# Editing a nanobody against an ATP-binding cassette domain-containing protein

The target, from an ATP-binding cassette domain-containing protein of Enterobacterales: LGMVFQNFNLFPHMTVLANCTFALKLALRMAGAQAEAVARDYLQKVNVLDQAEKYPGELSGGQQQRVAIARALCLQ

The starting nanobody, numbered sequentially along the chain: QVQLVESGGGLVQPRGSLRLSCAASGFTLGNYAMSWYRQAPGKEREMVSTITSSGGYTNYSDSVKGRFTISRDNAKNTVYLHMNSLKPEDTAVYYCNAIFYPNGPWGQGTQVTVSS

Co-folded model of the target and the binder:
Amino acid sequence: LGMVFQNFNLFPHMTVLANCTFALKLALRMAGAQAEAVARDYLQKVNVLDQAEKYPGELSGGQQQRVAIARALCLQ
Amino acid sequence: QVQLVESGGGLVQPRGSLRLSCAASGFTLGNYAMSWYRQAPGKEREMVSTITSSGGYTNYSDSVKGRFTISRDNAKNTVYLHMNSLKPEDTAVYYCNAIFYPNGPWGQGTQVTVSS
């Protein structure tokens, strides 16, 4: 399940934050408040936390790649 | 040896205040988001509050929002829960836990009792 999320593009109709929290809730059954905290921690590690409320279409390709990395790291 | 030790509980009157502490040993707390939980008699354990590893974002359950404040001091390897305007329904054993620590440690918890 984690590999499936790593291989897909970001969901374009979800925010950056929602892309990460959706993966945490679905794959790991994490509670919403905890999923948000974990997602924010990993988005900070890849230096795109300031884009958390934006949608993938508003990001540069490099920013999208870093969000995808953060999502994959959330799923370890 | 990995441990979490909760402290600061006690008996308090309604509308009183308490500060709970959660001290970690054997691992670096600052690497993890942390949550406080509570478990009242006859009820399931519930999440109360969560804080990111750096402390930059906090979240609260609706039942405690506006009354409780979570904070952390990563230099002291400690997380806090400042509880204000306490109510009898806040009576529970309170626990802290690190999110994503494999087989994460649970402490004994600390009892908070709010008298009527």
């Amino acid at each position: 399940l984690g590999m499936v999320f790593q291989n897909f593009n970001l969901f374009p109709h979800m925010t950056v934050l929602a892309n990460c929290t959706f993966a945490l809730k679905l794959a790991l059954r994490m509670a919403g408040a905890q999923a948000e905290a974990v997602a924010r921690d990993y988005l900070q590690k890849v230096n795109v936390l300031d884009q958390a409320e934006k949608y993938p279409g508003e990001l540069s390709g490099g920013q999208q790649q870093r969000v995808a990395i953060a999502r994959a790291l959330c799923l370890q | 040896q990995v441990q979490l030790v909760e402290s600061g509980g006690g008996l308090v009157q309604p509308r009183g205040s308490l500060r709970l502490s959660c001290a970690a040993s054997g691992f670096t707390l600052g690497n993890y988001a942390m949550s406080w939980y509570r478990q009242a008699p006859g009820k399931e354990r519930e999440m109360v509050s969560t804080i990111t590893s750096s402390g930059g974002y906090t979240n609260y359950s609706d039942s405690v929002k506006g009354r409780f404040t979570i904070s952390r001091d990563n230099a002291k390897n400690t997380v806090y829960l400042h509880m204000n305007s306490l109510k009898p329904e806040d009576t529970a054993v309170y626990y802290c836990n690190a999110i994503f620590y494999p087989n994460g440690p649970w402490g004994q918890g600390t009892q908070v009792t709010v008298s009527s």

All structures and binding outcomes here are computed predictions, not laboratory measurements.

## Design 1: p.Ala33Asp and p.Ile99Val

The binder's Ala33, in CDR1, grazes target Ala37 and Asp41, while its Ile99, in CDR3, packs against target Gln34 and Val38. For this variant, predicted affinity falls relative to the starting design, which remains the template (the best design so far). No reliable pose emerges. A larger, charged residue beside target Asp41 may be the trouble, but the edits are not tested separately.

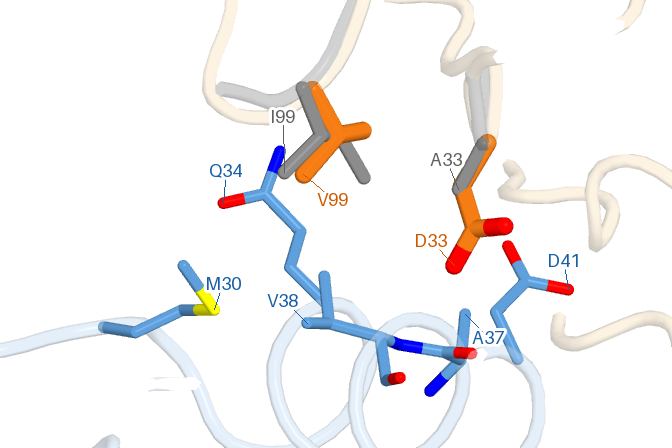
The p.Ala33Asp and p.Ile99Val edits on the template's pose near target Gln34, Ala37, Val38 and Asp41, with old side chains gray, new ones orange and target residues blue. Throughout, dashed lines are the polar contacts of just the one model drawn; some don't hold up in repeat predictions, and the text doesn't count them.

## Design 2: p.Tyr57His

The binder's Tyr57, in CDR2, hydrogen-bonds to target Glu36 and lies against Glu36 and Arg40. With p.Tyr57His applied, predicted binding is roughly maintained, and the template stays. Histidine hydrogen-bonds to both residues and still packs against Arg40, so one polar aromatic ring can apparently stand in for another.

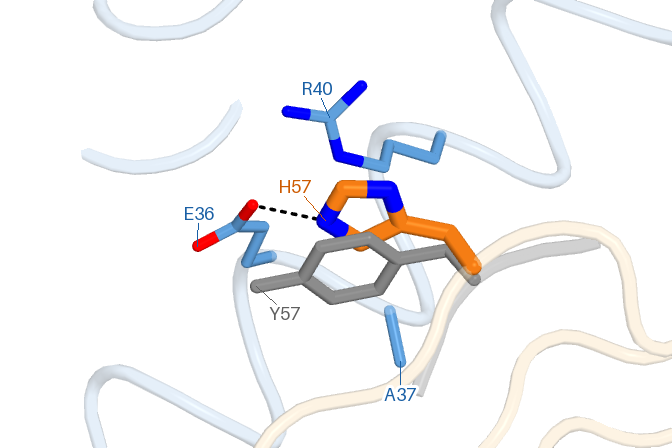
The p.Tyr57His edit beside target Glu36, Ala37 and Arg40.

## Design 3: p.Ser53Asp

The binder's Ser53, in CDR2, hydrogen-bonds to target Asp41 through both backbone and side chain. In silico, p.Ser53Asp should lower affinity, and it is dropped. The complex is too uncertain to read, but replacing a small hydrogen-bond donor with a carboxylate probably suits an acidic partner poorly.

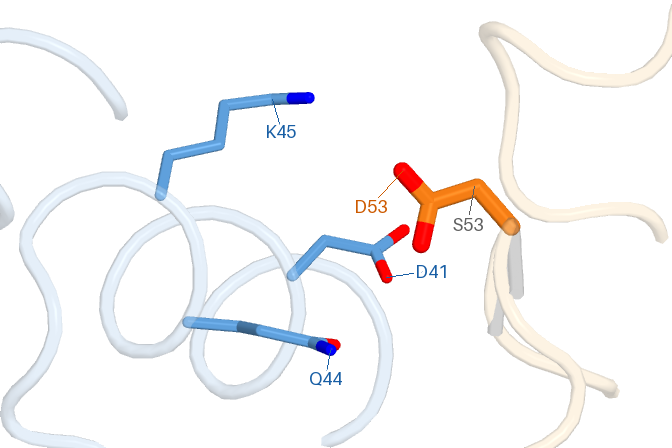
The p.Ser53Asp edit on the template's pose, near target Asp41, Gln44 and Lys45.

## Design 4: p.Ala33Lys, p.Ser53His and p.Tyr57His

The binder's Ala33 and Ser53 both sit by target Asp41, and its Tyr57 covers target Glu36 and Arg40. In simulations, this variant is predicted to bind less favorably than the template and has no convincing placement. Since His57 is tolerated alone, suspicion falls on the other edits, which may crowd Asp41 despite lysine's complementary charge.

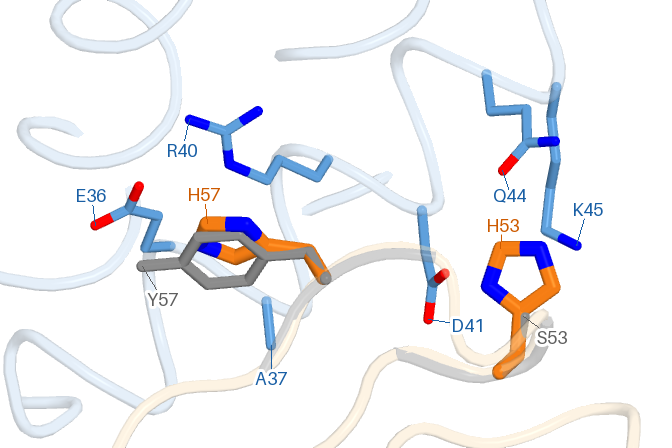
The p.Ser53His and p.Tyr57His edits on the template's pose, near target Glu36, Arg40 and Asp41.

## Design 5: p.Ser54Asp and p.Tyr57Ser

The binder's Ser54, in CDR2, only brushes target Asp41 and Gln44, whereas its Tyr57 rests on target Glu36 and Arg40. The predicted binding outcome against the template is a loss, with no dependable pose. Either removing the ring or adding negative charge near Asp41 could be responsible.

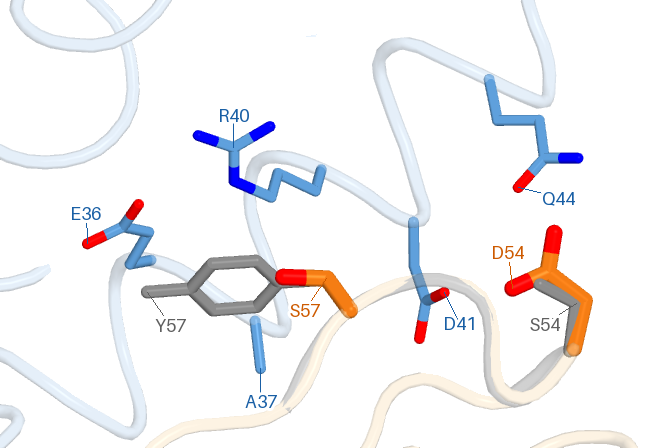
The p.Ser54Asp and p.Tyr57Ser edits on the template's pose, near target Glu36, Arg40, Asp41 and Gln44.

## Design 6: p.Ser35Asn, p.Ser53Arg and p.Phe100Leu

The binder's Ser35 (CDR1) and Ser53 hydrogen-bond to target Gln34 and Asp41, respectively. Its Phe100, in CDR3, nestles among target Leu24, Leu28, Met30, Val38 and Tyr42. The binder bearing these edits underperforms the template in the prediction, and its position is unresolved. Enlarging the serines may disturb close-fitting hydrogen bonds, though no single edit can be blamed.

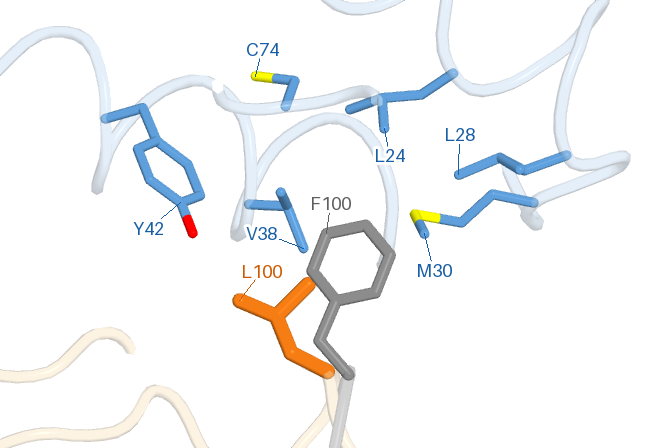
The p.Phe100Leu edit among target Leu24, Leu28, Met30, Val38 and Tyr42.

## Design 7: p.Tyr57Ile

The binder's Tyr57 offers a ring to target Glu36 and Arg40, and a hydrogen bond to Glu36. For the p.Tyr57Ile variant, computed affinity falls, so tyrosine stays. There is no trustworthy pose, but a branched aliphatic group is probably a poor substitute for a flat ring against these long side chains.

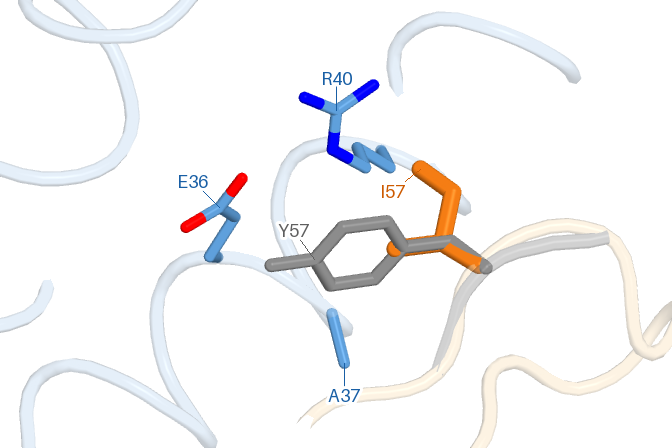
The p.Tyr57Ile edit on the template's pose, near target Glu36, Ala37 and Arg40.

## Design 8: p.Pro102Arg

The binder's Pro102, in CDR3, has no consistent contact with the target. With p.Pro102Arg applied, predicted binding is enhanced, and this becomes the template.

Arg102 makes no lasting contact either. The binder's Ile99 picks up target Met30, while its Phe100 leaves target Leu24, Leu28 and Tyr42. These contacts do not explain the gain, though removing proline's backbone constraint may let the loop settle differently.

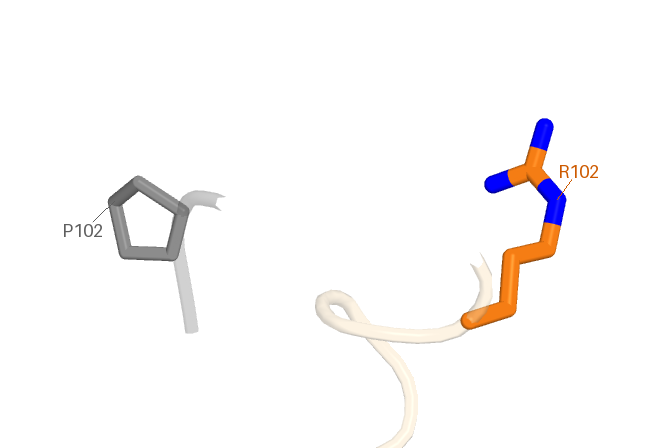
The p.Pro102Arg edit, with the old binder laid onto the new pose and no target residue close enough to draw.

## Design 9: p.Thr50His

The binder's Thr50, in CDR2, lightly touches target Ala33, Gln34 and Ala37. In silico, p.Thr50His should lower affinity sharply, and it is discarded. No credible pose is found. The target's helix runs close here, probably leaving too little room for a ring.

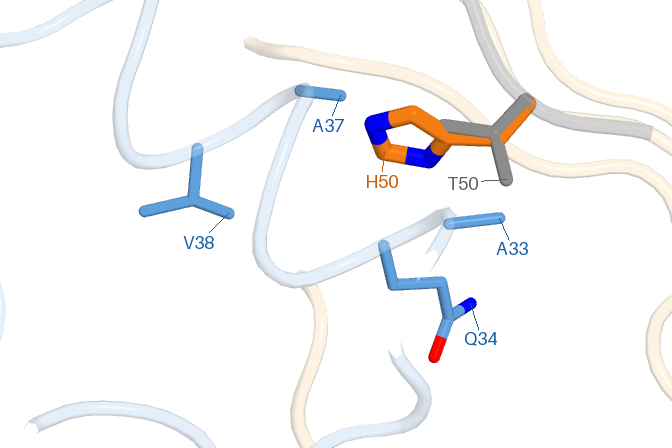
The p.Thr50His edit on the template's pose, facing target Ala33, Gln34 and Ala37.

## Design 10: p.Ile99Val and p.Phe100Glu

The binder's Ile99 packs against target Met30, Gln34 and Val38, and its Phe100 against Met30 and Val38. In simulations, this variant is predicted to bind more favorably than the template, and both edits carry forward.

Val99 keeps the same partners, while Glu100 has no stable contact. That leaves the gain unexplained, although the phenyl ring is evidently dispensable. The result also suggests that Asp33 is the greater problem in design 1.

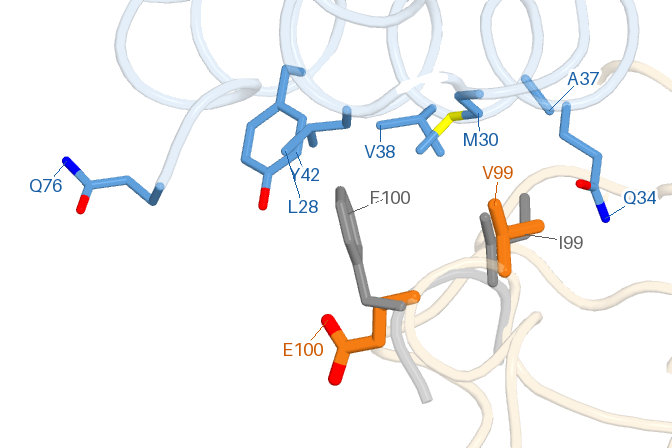
The p.Ile99Val and p.Phe100Glu edits near target Met30, Gln34, Val38 and Tyr42.

## Design 11: p.Thr50Val

In the current template, the binder's Thr50 just reaches target Gln34 and Ala37. The predicted binding outcome for p.Thr50Val is a gain, making this the new template.

Val50 packs against target Ala33, Gln34 and Ala37. Swapping a hydroxyl for a methyl group keeps the shape and likely suits this alanine-rich surface, without histidine's bulk.

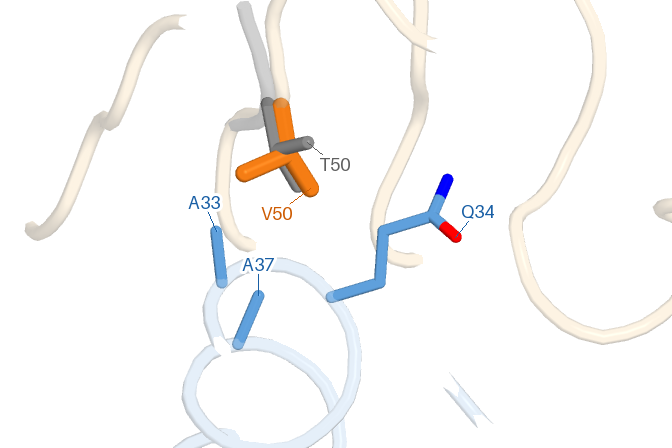
The p.Thr50Val edit against target Ala33, Gln34 and Ala37.

## Design 12: p.Glu100Arg

In the updated template, the binder's Glu100 hydrogen-bonds to target Tyr42. The binder bearing p.Glu100Arg is predicted to perform much like the template, which is retained.

Arg100 finds no regular partner, and the binder's Ala33 loses its packing with target Ala37 and its backbone hydrogen bond to target Asp41. Tolerance of a charge reversal suggests that position 100 contributes little.

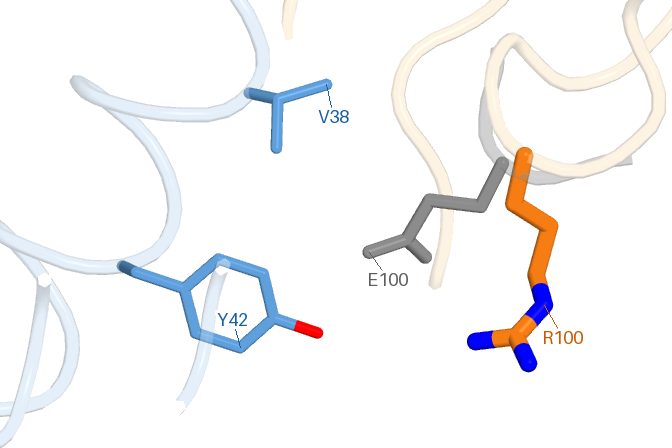
The p.Glu100Arg edit near target Val38 and Tyr42.

## Design 13: p.Tyr57Arg

The binder's Tyr57 now packs against target Glu36, Ala37 and Arg40, still hydrogen-bonding to Glu36. For the p.Tyr57Arg variant, predicted affinity falls steeply, and no pose can be trusted. Arginine might pair with Glu36, but it removes the ring and brings positive charge toward Arg40, which plausibly costs more.

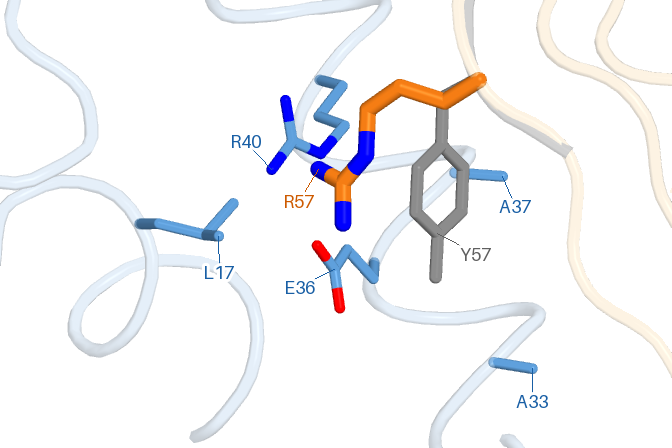
The p.Tyr57Arg edit on the template's pose, near target Glu36, Ala37 and Arg40.

## Design 14: p.Glu100Ile

This edit replaces the binder carboxylate that hydrogen-bonds to target Tyr42. With p.Glu100Ile applied, modelled binding is about maintained, and Glu100 stays.

Ile100 makes no persistent contact. Elsewhere, the binder's Ser54 gains a hydrogen bond to target Gln44, and its Arg102 meets target Met30. Acidic, basic and hydrophobic residues thus seem about equally acceptable at position 100.

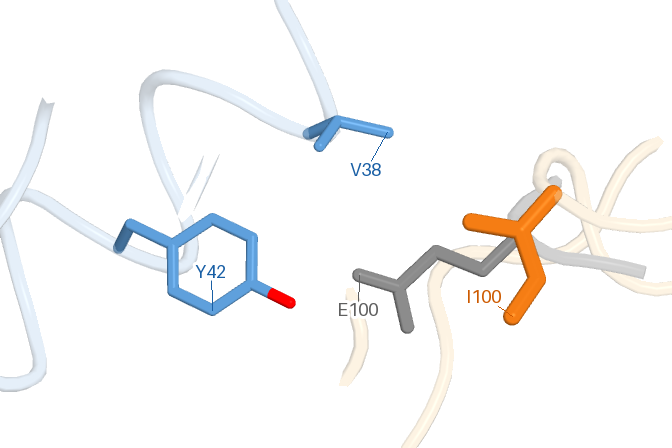
The p.Glu100Ile edit near target Val38 and Tyr42.

## Design 15: p.Ser35Gln, p.Ser53Lys and p.Val99Leu

The binder's Ser35 and Ser53 hydrogen-bond to target Gln34 and Asp41, and its Val99 packs against target Met30, Gln34 and Val38. In silico, these edits should lower affinity substantially, and none is kept.

Gln35 still bonds to Gln34, but Lys53 keeps only the backbone bond to Asp41, and Leu99 loses Met30. The binder's Tyr37 and Ala33 also lose their hydrogen bonds to Gln34 and Asp41, respectively. New contacts from its Glu100 and Arg102 apparently cannot compensate. Together, the larger side chains may push the binder out of its close fit.

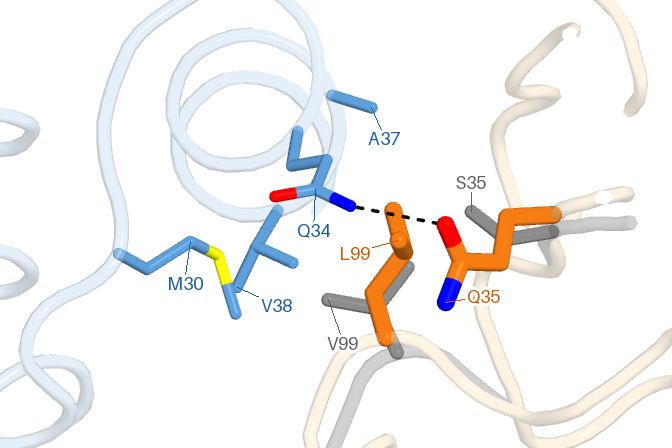
The p.Ser35Gln and p.Val99Leu edits near target Met30, Gln34, Ala37 and Val38.

## Design 16: p.Arg102Lys

The binder's Arg102 now hydrogen-bonds to the backbone of target Leu28. In simulations, the p.Arg102Lys variant is predicted to bind about as favorably as the template, which stands. Lys102 merely skims Leu28, so that bond seems inessential. Positive charge or simply the absence of proline may be what counts.

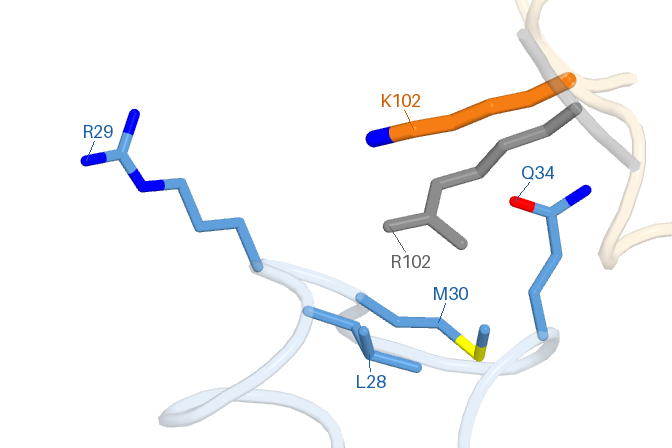
The p.Arg102Lys edit near target Leu28, Arg29 and Met30.

## Design 17: p.Leu29Phe, p.Asn31Tyr and p.Tyr57Trp

In the binder's CDR1, Leu29 has no sustained target contact, and Asn31 grazes target Lys45. Its Tyr57 lies on target Glu36, Ala37 and Arg40, hydrogen-bonding to Glu36. The predicted binding outcome is a gain, and all three edits enter the template.

Phe29 likewise makes no steady contact. Tyr31 packs against target Tyr42 and Lys45 and forms a backbone hydrogen bond to Lys45. Trp57 keeps tyrosine's packing partners without the hydrogen bond, again suggesting that the ring matters most. Extra aromatic surface plausibly helps, but the credit cannot be divided among the edits.

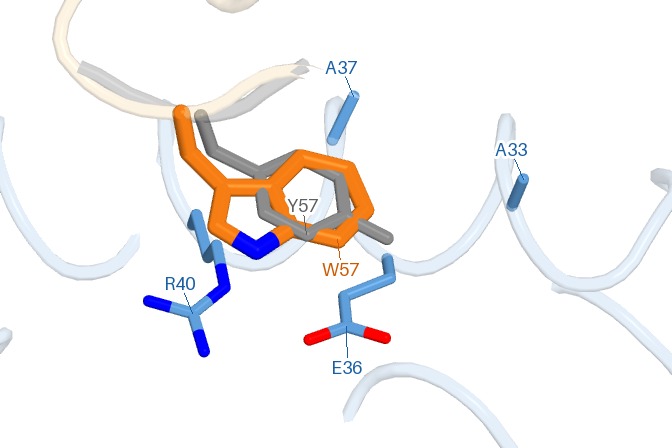
The p.Tyr57Trp edit against target Glu36, Ala37 and Arg40.

## Design 18: p.Tyr32Lys, p.Val99Asn and p.Arg102Val

The binder's Tyr32, in CDR1, brushes target Asp41, and its Val99 packs against target Met30, Gln34 and Val38. Its Arg102 touches Met30 and hydrogen-bonds to the backbone of target Leu28. The binder bearing these edits is predicted to underperform the template by a wide margin.

Lys32 hardly reaches Asp41, Asn99 retains only Gln34, and Val102 only Met30. The binder's Tyr31 also loses its packing, and its Ser35 no longer bonds to Gln34. A polar residue against Met30 and Val38 is a likely contributor, though not an isolated one.

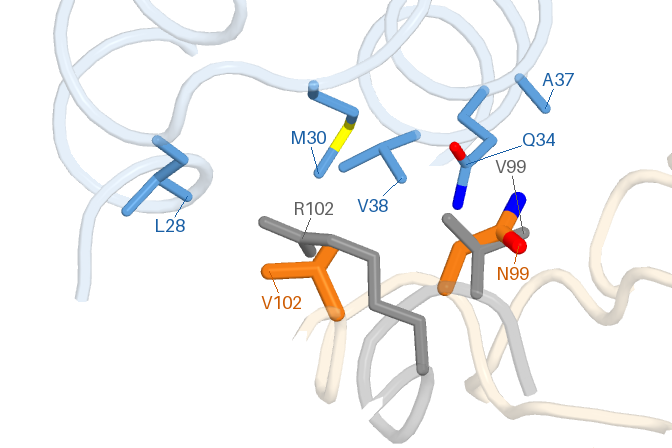
The p.Val99Asn and p.Arg102Val edits near target Leu28, Met30, Gln34 and Val38.

## What this target wants from a binder

Design 17 is the overall best, with a confidently modelled interface and far better predicted binding than the start. It carries p.Leu29Phe, p.Asn31Tyr, p.Thr50Val, p.Tyr57Trp, p.Ile99Val, p.Phe100Glu and p.Pro102Arg.

Its sequence: QVQLVESGGGLVQPRGSLRLSCAASGFTFGYYAMSWYRQAPGKEREMVSVITSSGGWTNYSDSVKGRFTISRDNAKNTVYLHMNSLKPEDTAVYYCNAVEYRNGPWGQGTQVTVSS

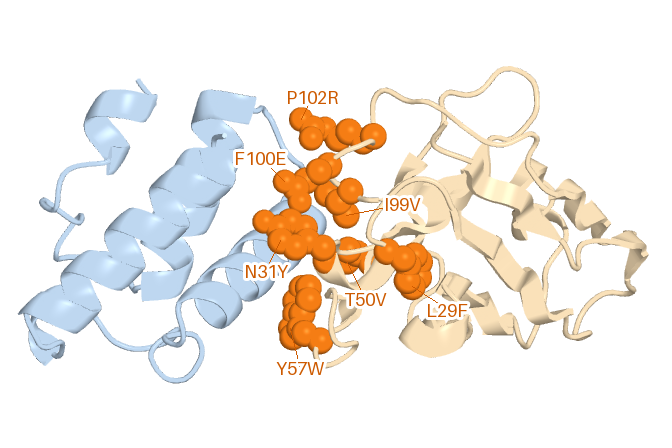
The whole final complex, with the target pale blue, the binder pale orange and side chains that differ from the start as orange spheres.

The predictions favor a close fit along the target's helix from Ala33 to Lys45. The binder's Ser35 and framework Tyr37 hydrogen-bond to target Gln34, while its Ser53 and the backbone of its Ala33 hold target Asp41. Small residues look safest at binder positions 33, 35 and 53, although most replacements there come with other edits.

For packing, they favor a compact hydrophobic side chain at binder position 50, against target Ala33 and Ala37, and another at 99, against target Met30 and Val38. Binder position 57 prefers an aromatic ring over target Glu36 and Arg40, and tyrosine at 31 may add grip on target Tyr42 and Lys45. Position 100 is permissive, and 102 does well with arginine or lysine.

The predictions argue against bulk at binder position 50, a non-aromatic residue at 57 and, less certainly, a polar one at 99. They also discourage acidic or large basic side chains beside target Asp41, where small, neutral hydrogen-bond donors fare best.